Side-chain requirements for a minibinder to the PP2A B56 epsilon subunit

The site on the 56 kDa regulatory subunit epsilon isoform of serine/threonine-protein phosphatase 2A is a largely helical surface where aliphatic and aromatic side chains lie among acidic and basic ones. A binder has to cover the nonpolar groups while leaving each charge either a partner or access to water.

Target sequence: MDCANVPSSDQEELFIRKLRQCCVAFDFMDPVADLKGKEIKRATLNELVDHITTGRGVLTEPVYPEIIKMISANLFRTLPPSENPDFDPEEDDPTLEASWPHLQLVYEFFLRFLESSDFQPTIGKKVIDQKFVLQVLDLFDSEDPRERDYLKTVLHRIYGKFLGLRE

Starting minibinder, 82 residues: GPRELTVQELFIRVIGLAINYAEDMDDGIRDEFAEIFAELMAVLESSDEARKRRVARRAQRRLLRIERILRRRQRARLARQQ

Predicted structure:
């Protein structure tokens, strides 16, 4: 219907460039290191969230692998070993993720991607494969309850998209 | 009998079956997958290991039965396409 809302190749290339810029990880264990770079990435992630939320026709086929690469580069990390092997999430204080200022926006972007009316499940299933889902499941070892809440929602969205597929 | 799978391994199995047998599922099987998924989610963060094992064993038995059904349907469908 609305062919005027299909992004130009310039808009697609800009989207991909921002996705690639956001694959760079920053060290939040030092809270004052790389403050400018951390802020630039936070702002770029917010632009990506806004673009996918408000844009129409922005989920073209070439962006799918770049989206998955960006999500993977940020989320799939080695979780620190539990310092207390008897940790009880119902009784003990949570161990919060230091990089949350970036990770939260990556999760928001991920959810908007899965929820988008532009999302094409046949293309999506080519990039959200079993290996990718296994890596998402490994993140449930996270001791940060905010992350686990996002992961539950992500799994529900992936489940809904893939069980709706007939091909 | 077969090795007991963990809750996490059973999440992988549900999603893998959904991907591999998408063309062979009916609404009844989709409903059963949704129920299994919800039960696994309910115990995912529990510290109650006995409860997790009970939920996992039930889910595993149901998935084994469903997989046999889906495998038969897939073989029949692929044979008709030849």
């Amino acid at each position: 219907m609305d062919c005027a809302n299909v992004p130009s190749s310039d808009q697609e290339e800009l989207f991909i460039r921002k996705l690639r810029q956001c694959c760079v990880a920053f060290d939040f264990m030092d809270p004052v290191a790389d403050l400018k770079g951390k802020e630039i990435k936070r702002a770029t992630l917010n632009e990506l969230v806004d673009h996918i939320t408000t844009g129409r026709g922005v989920l073209t086929e070439p962006v799918y692998p770049e989206i998955i690469k960006m999500i993977s580069a940020n989320l799939f990390r080695t979780l620190p070993p539990s310092e207390n092997p008897d940790f009880d999430p119902e009784e003990d204080d949570p161990t919060l993720e230091a990089s949350w200022p970036h990770l939260q926006l990556v999760y928001e972007f991920f959810l908007r991607f899965l929820e988008s009316s532009d999302f094409q499940p046949t293309i999506g299933k080519k990039v959200i494969d079993q290996k990718f889902v296994l890596q998402v499941l490994d993140l449930f070892d996270s001791e940060d309850p905010r992350e686990r809440d996002y992961l539950k929602t992500v799994l529900h969205r992936i489940y809904g998209k893939f069980l709706g597929l007939r091909e | 009998g077969p090795r007991e799978l963990t809750v996490q391994e059973l999440f992988i199995r549900v999603i893998g079956l959904a991907i591999n047998y998408a063309e062979d599922m009916d609404d009844g099987i989709r409903d059963e997958f949704a129920e299994i998924f919800a039960e696994l989610m309910a115990v995912l963060e529990s510290s109650d290991e006995a409860r997790k094992r009970r939920v996992a064993r039930r889910a595993q038995r149901r998935l084994l039965r469903i997989e046999r059904i889906l495998r038969r349907r897939q073989r029949a469908r692929l044979a008709r396409q030849q």

Every structure described here, and every gain, loss or tie, is a computational estimate rather than a measurement. Each mutant is made from the incumbent, the best design so far, and compared with it. All mutations are in the binder, and residues numbered above 82 belong to the target. The first incumbent is the starting design, which the model cannot place reliably on the target.

1. After L44→V + E45→M, the predicted interface is plausibly as stable as before. The mutations shorten a nonpolar side chain in helix 2 and remove the charge from the adjoining loop residue. Neither design has a dependable bound structure, so there are no contacts to compare, and the starting design stays.

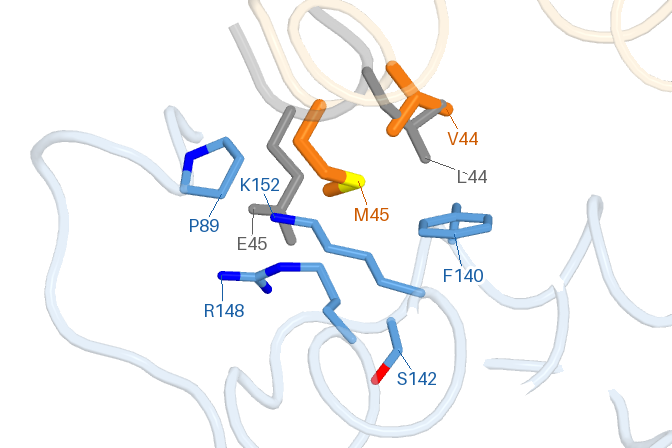
L44→V + E45→M near target F140, R148 and K152, with old side chains in gray, new ones in orange and target residues in blue. Throughout, dashed lines are the polar contacts of just the one model drawn; the discussion ignores those that don't recur across predictions.

2. For Q8→R + F11→R, the model expects binding to fall. Helix 1 gains two positive charges, one at the expense of an aromatic ring. The binder's placement remains uncertain, and this mutant alone cannot show which arginine is responsible. The pair is dropped.

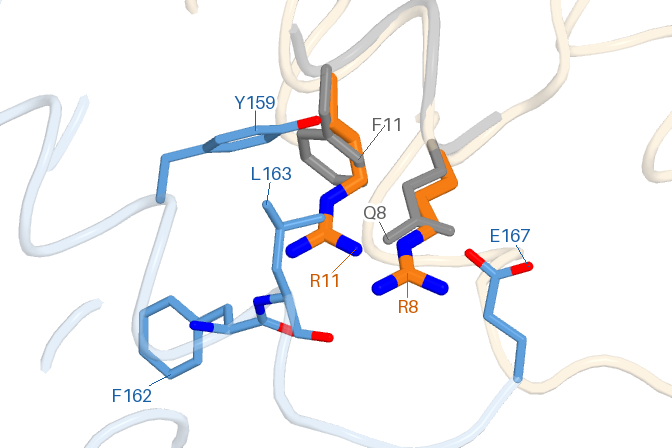
Q8→R + F11→R, with the old binder laid onto the new pose, near target Y159, F162 and L163.

3. E23→H + A34→Y is predicted to have no appreciable effect on binding. An acid in helix 1 becomes an imidazole, and a methyl group in helix 2 becomes a large aromatic side chain. The added rings do not settle the binder into a trustworthy position, and neither is kept.

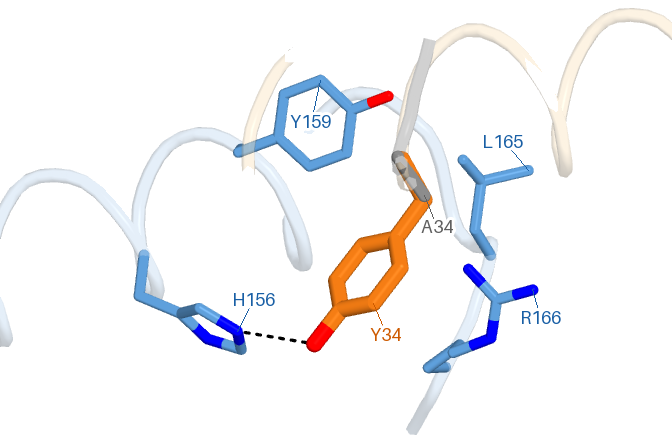
A34→Y with target H156, Y159, L165 and R166.

4. For the binder carrying E23→D, the computed association is on par with the incumbent's. Aspartate keeps the negative charge in helix 1 on a side chain one carbon shorter. The binding mode is unresolved with either residue, and E23 stays.

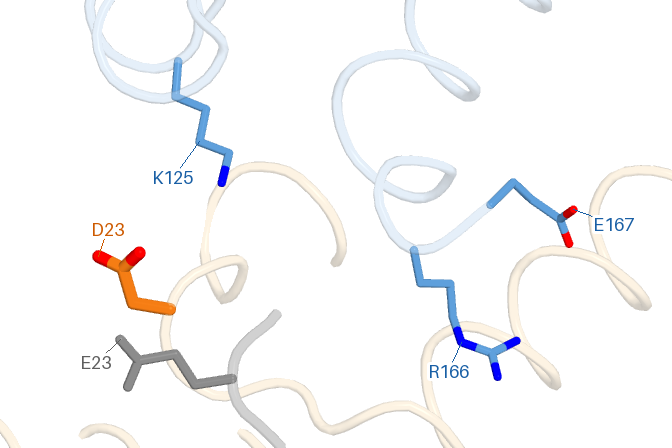
E23→D with target K125, R166 and E167.

5. The modelled interface after E23→W is about as stable as before. Tryptophan offers a broad, uncharged ring, yet no convincing complex emerges. With such different side chains faring alike, position 23 does not appear to be what limits this design.

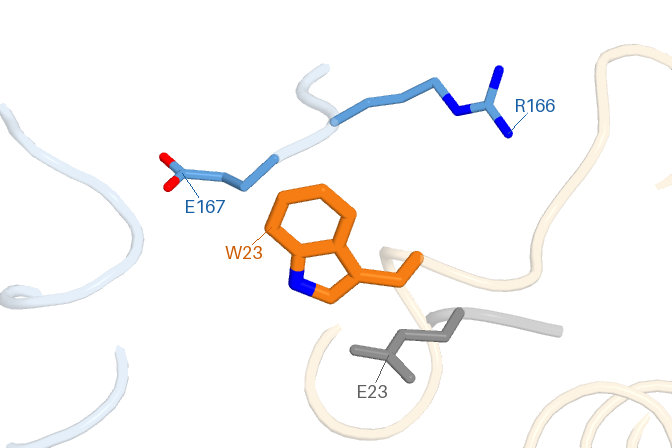
E23→W with target R166 and E167.

6. With Q8→L + S47→N, binding is expected to hold. Position 8 in helix 1 turns nonpolar, while a loop exchanges one small polar residue for another. The model still cannot say where the binder sits, so the starting design remains the incumbent.

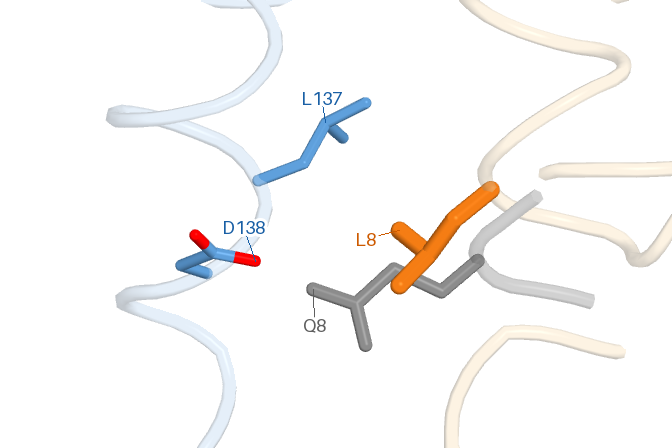
Q8→L with target L137 and D138.

7. E45→V leaves predicted binding essentially unchanged. The loop loses a carboxylate and gains a small branched hydrocarbon. Because neither complex is well defined, the tie says little about what this position would need in a seated binder. E45 is retained.

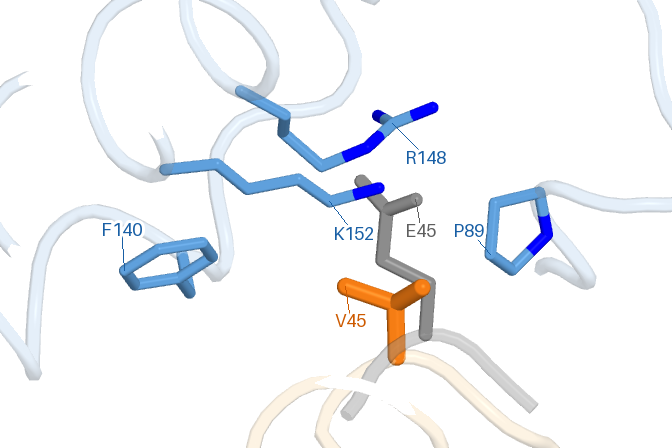
E45→V with target F140, R148 and K152.

8. For the binder carrying Q8→R, the computed association is strongly favored over the incumbent's. The complex is now well defined: R8, in helix 1, lies against target L137 and forms salt bridges with D138 and D141. Arginine suits this spot, with a hydrocarbon stem for the leucine and a positive tip for the acids, a pairing that neither glutamine nor leucine supplies. Mutant 2 differs only by F11→R, which suggests that arginine at 11 cancels the benefit. Q8→R is carried forward.

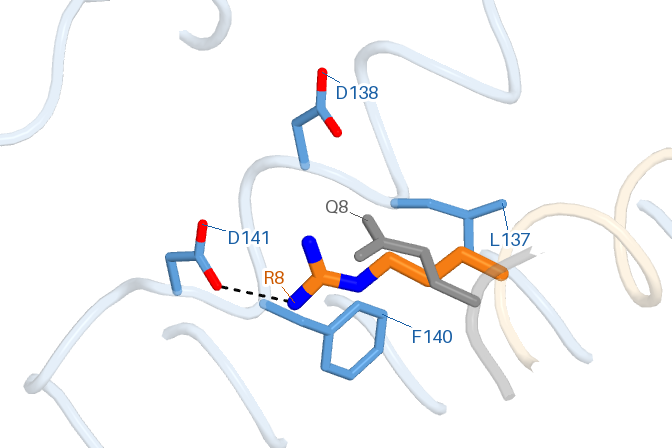
Q8→R with target L137, D138, F140 and D141.

9. After F11→M, the predicted interface is plausibly as stable as the incumbent's. Methionine takes over the ring's contact with target L137, so this helix 1 position does not seem to require an aromatic residue. Binder I19 loses its contact with K125, and F37 its contact with H156, at no evident net cost. The mutation is not kept.

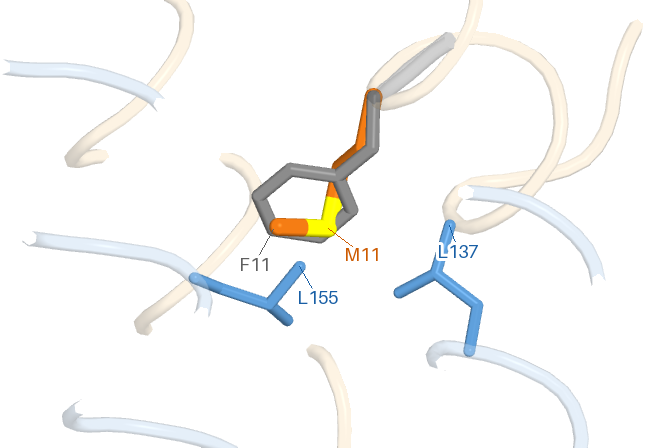
F11→M with target L137 and L155.

10. For I12→M, the model expects binding to fall. In helix 1, I12 rests against target Q130, V133, L134 and L137, whereas methionine keeps only L134. The longer, more flexible chain probably fits this stretch of target helix less well, even though it is also nonpolar. The incumbent stands.

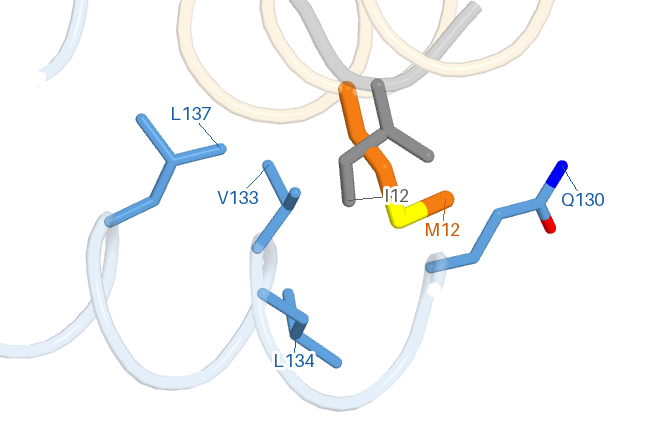
I12→M with target Q130, V133, L134 and L137.

11. E23→D, now in the presence of R8, has no predicted effect on binding. E23 only grazes target R166, and the shorter aspartate makes no lasting contact. Binder I19 also loses touch with K125. Position 23 looks peripheral despite the opposite charge nearby, and glutamate stays.

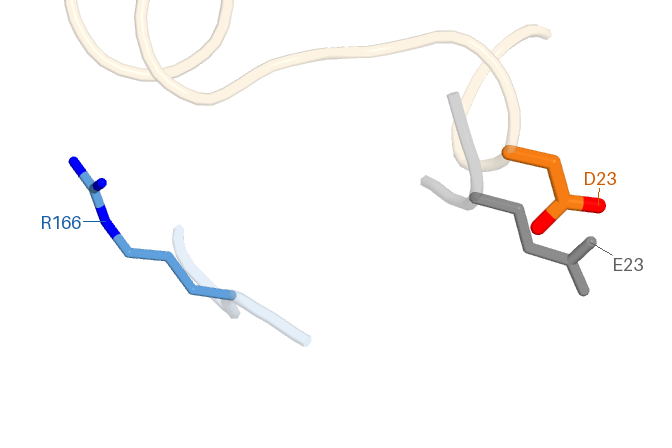
E23→D with target R166.

12. With L44→F, the modelled association is strongly disfavored relative to the incumbent's. L44 in helix 2 sits against target F140, but with phenylalanine there the binder can no longer be placed reliably. The larger, rigid ring may not fit the space that leucine occupies, although there is no dependable structure to confirm a clash. L44 is retained.

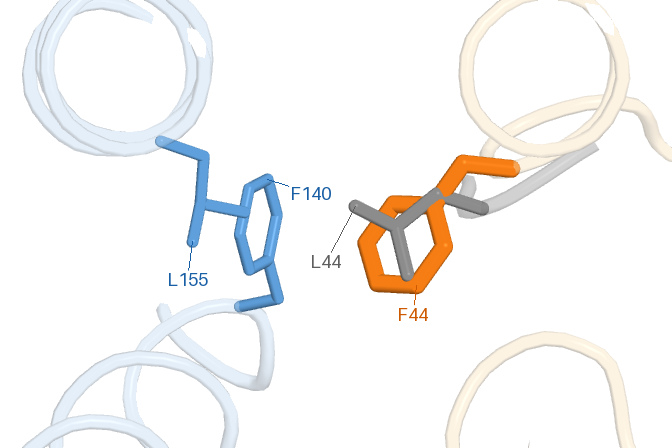
L44→F with target F140 and L155.

13. After I12→A, the predicted interface is plausibly far more stable. Alanine keeps the contacts with target V133 and L134 and gives up Q130 and L137. Elsewhere, binder I15 gains I158 and L44 gains L137, while M25 loses L163, R30 loses R166 and F37 loses L155. Changes this widespread suggest that a smaller residue lets the helices settle differently onto the nonpolar surface, a reading consistent with methionine's poorer result. I12→A joins Q8→R in the incumbent.

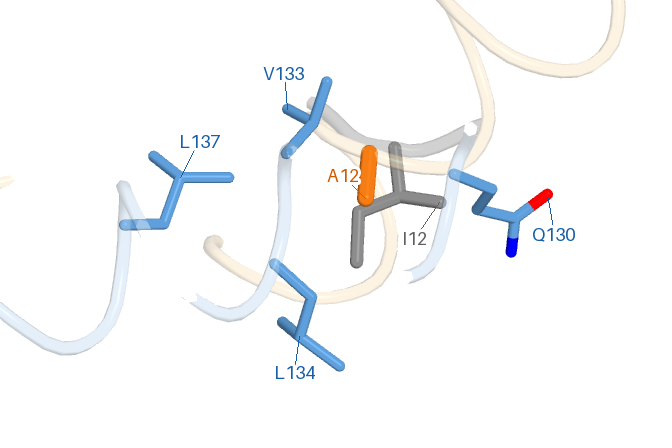
I12→A with target Q130, V133, L134 and L137.

14. For R8→P + A18→L, the model expects binding to fall sharply. Proline still touches target L137 but loses arginine's hydrogen bond to that residue's backbone and the salt bridges with D138 and D141. Further along helix 1, leucine reaches Y159 and F162 as well as the L163 that alanine contacts. Binder A22 gains L165, R30 meets L163 but approaches the like-charged R166, and L44 loses L137. The missing salt bridges are a likely cause, though the effects of proline and of the bulkier leucine cannot be separated. Both are dropped.

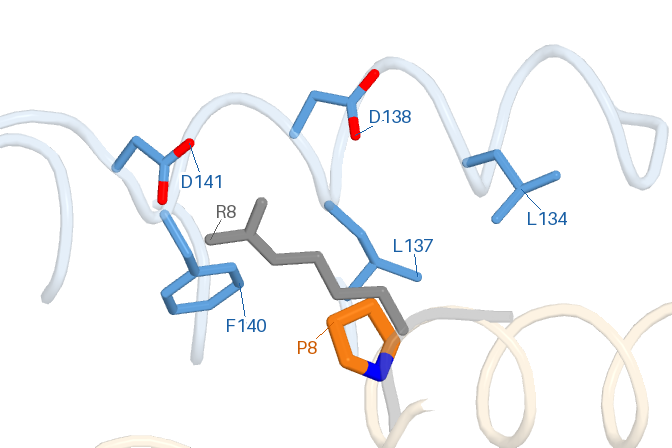
R8→P with target L134, L137, D138 and D141.

15. A18→G is predicted to improve binding. Alanine's methyl group rests on target L163, which glycine only brushes, and binder E9 gains a contact with L134. Glycine usually costs a helix some stability, and the local contacts do not explain the gain. Less bulk here may let helix 1 lie more favorably along the target. A18→G is carried forward.

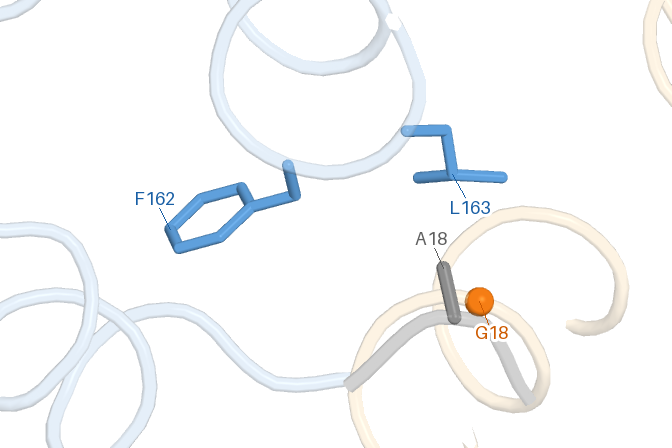
A18→G with target F162 and L163.

16. For the binder carrying F11→P + A12→V, the computed association is heavily disfavored relative to the incumbent's. F11 contacts target L137 and L155, while proline scarcely reaches L137. Valine adds Q130 to alanine's V133 and L134, and binder I15 gains L163. However, R8 loses its hydrogen bond to the L137 backbone and its close packing with D138, and E9 loses L134. Proline may distort helix 1 and valine may restore unwelcome bulk, but neither effect is isolated. The incumbent stands.

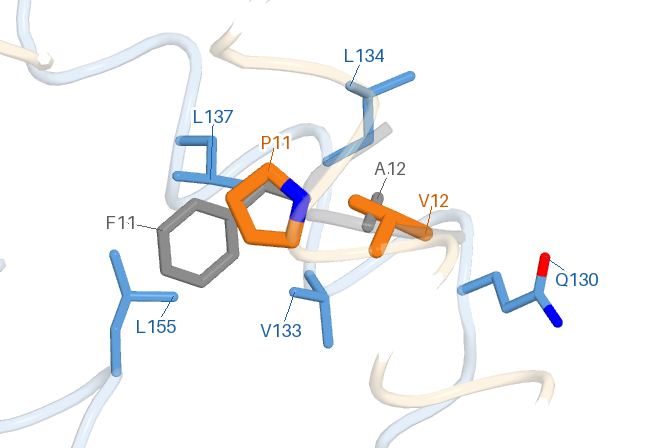
F11→P + A12→V with target Q130, V133, L134, L137 and L155.

17. The modelled interface after F33→A is about as stable as before. The helix 2 ring lies against target L163, whereas alanine makes only a glancing contact with Y159. Binder I19 gains D129 and N20 forms a hydrogen bond with Q130, which may offset the loss. The ring appears dispensable, but the tie leaves the incumbent in place.

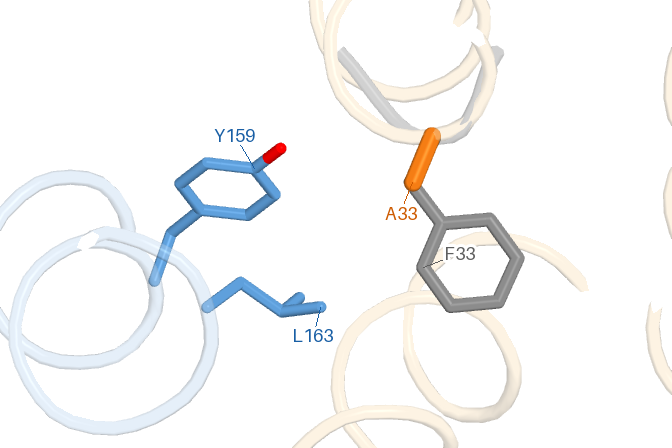
F33→A with target Y159 and L163.

18. F11→I + F33→A improves predicted binding. Isoleucine keeps target L137 and gives up L155, and A33 only skims Y159 and L163. Binder I19 trades K125 for D129, R30 gains a hydrogen bond to the L163 backbone, and M41 loses H156. Since F33→A alone is neutral, the difference points to F11→I, at least alongside A33. A compact branched side chain may fit beside L137 better than a ring or a flexible methionine. Both mutations are kept.

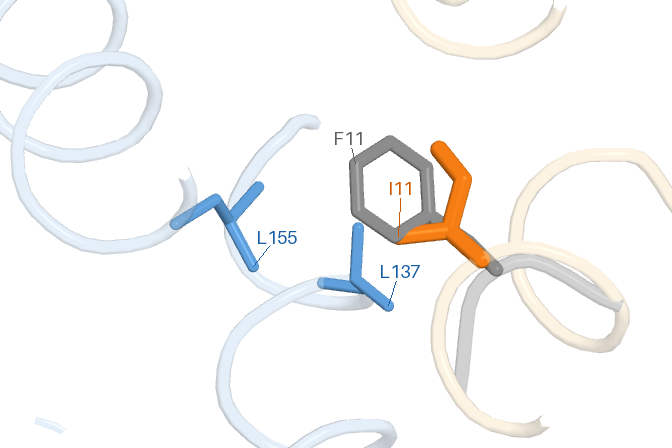
F11→I with target L137 and L155.

The best design of the series is mutant 18, which carries Q8→R + F11→I + I12→A + A18→G + F33→A. It has a well-defined modelled interface and is predicted to bind far better than the starting design.

Final sequence: GPRELTVRELIARVIGLGINYAEDMDDGIRDEAAEIFAELMAVLESSDEARKRRVARRAQRRLLRIERILRRRQRARLARQQ

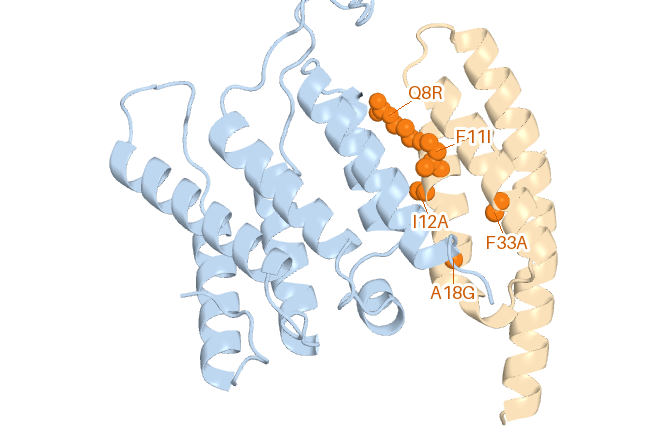
The whole final complex, with the target in pale blue, the binder in pale orange and the side chains that differ from the start as orange spheres.

The predictions favor a nonpolar binder face supported by complementary charges. The clearest preference is for arginine at position 8, where it covers target L137 and pairs with D138 and D141. In the loop after helix 2, E45 similarly lies against F140 and pairs with R148 and K152. An acid looks suitable there, though its replacements are tested only in designs of uncertain placement.

Along helix 1, the favored side chains are a compact nonpolar one at 11 against L137, alanine at 12 against V133 and L134, and glycine at 18 near L163. Helix 2 does better with leucine than with phenylalanine at 44, against L137 and F140.

Other assignments rest on modelled contacts alone. V14, I15 and F37 gather around target Y159, with I15 also reaching V133 and I158, and F37 reaching H156. E9 meets L134, I19 meets D129 and F162, and M41 meets K152 and L155. Hydrogen bonds link the A34 backbone to Y159 and R30 to the L163 backbone. Position 23 and the ring at 33 seem to contribute little.

The predictions argue against larger side chains at 12 and 44 and against arginine at 11. Proline at 8 or 11 is also best avoided, although that evidence comes from paired mutations. On this surface, predicted binding benefits most from matching the target's acidic pair and keeping the residues at 12 and 18 small.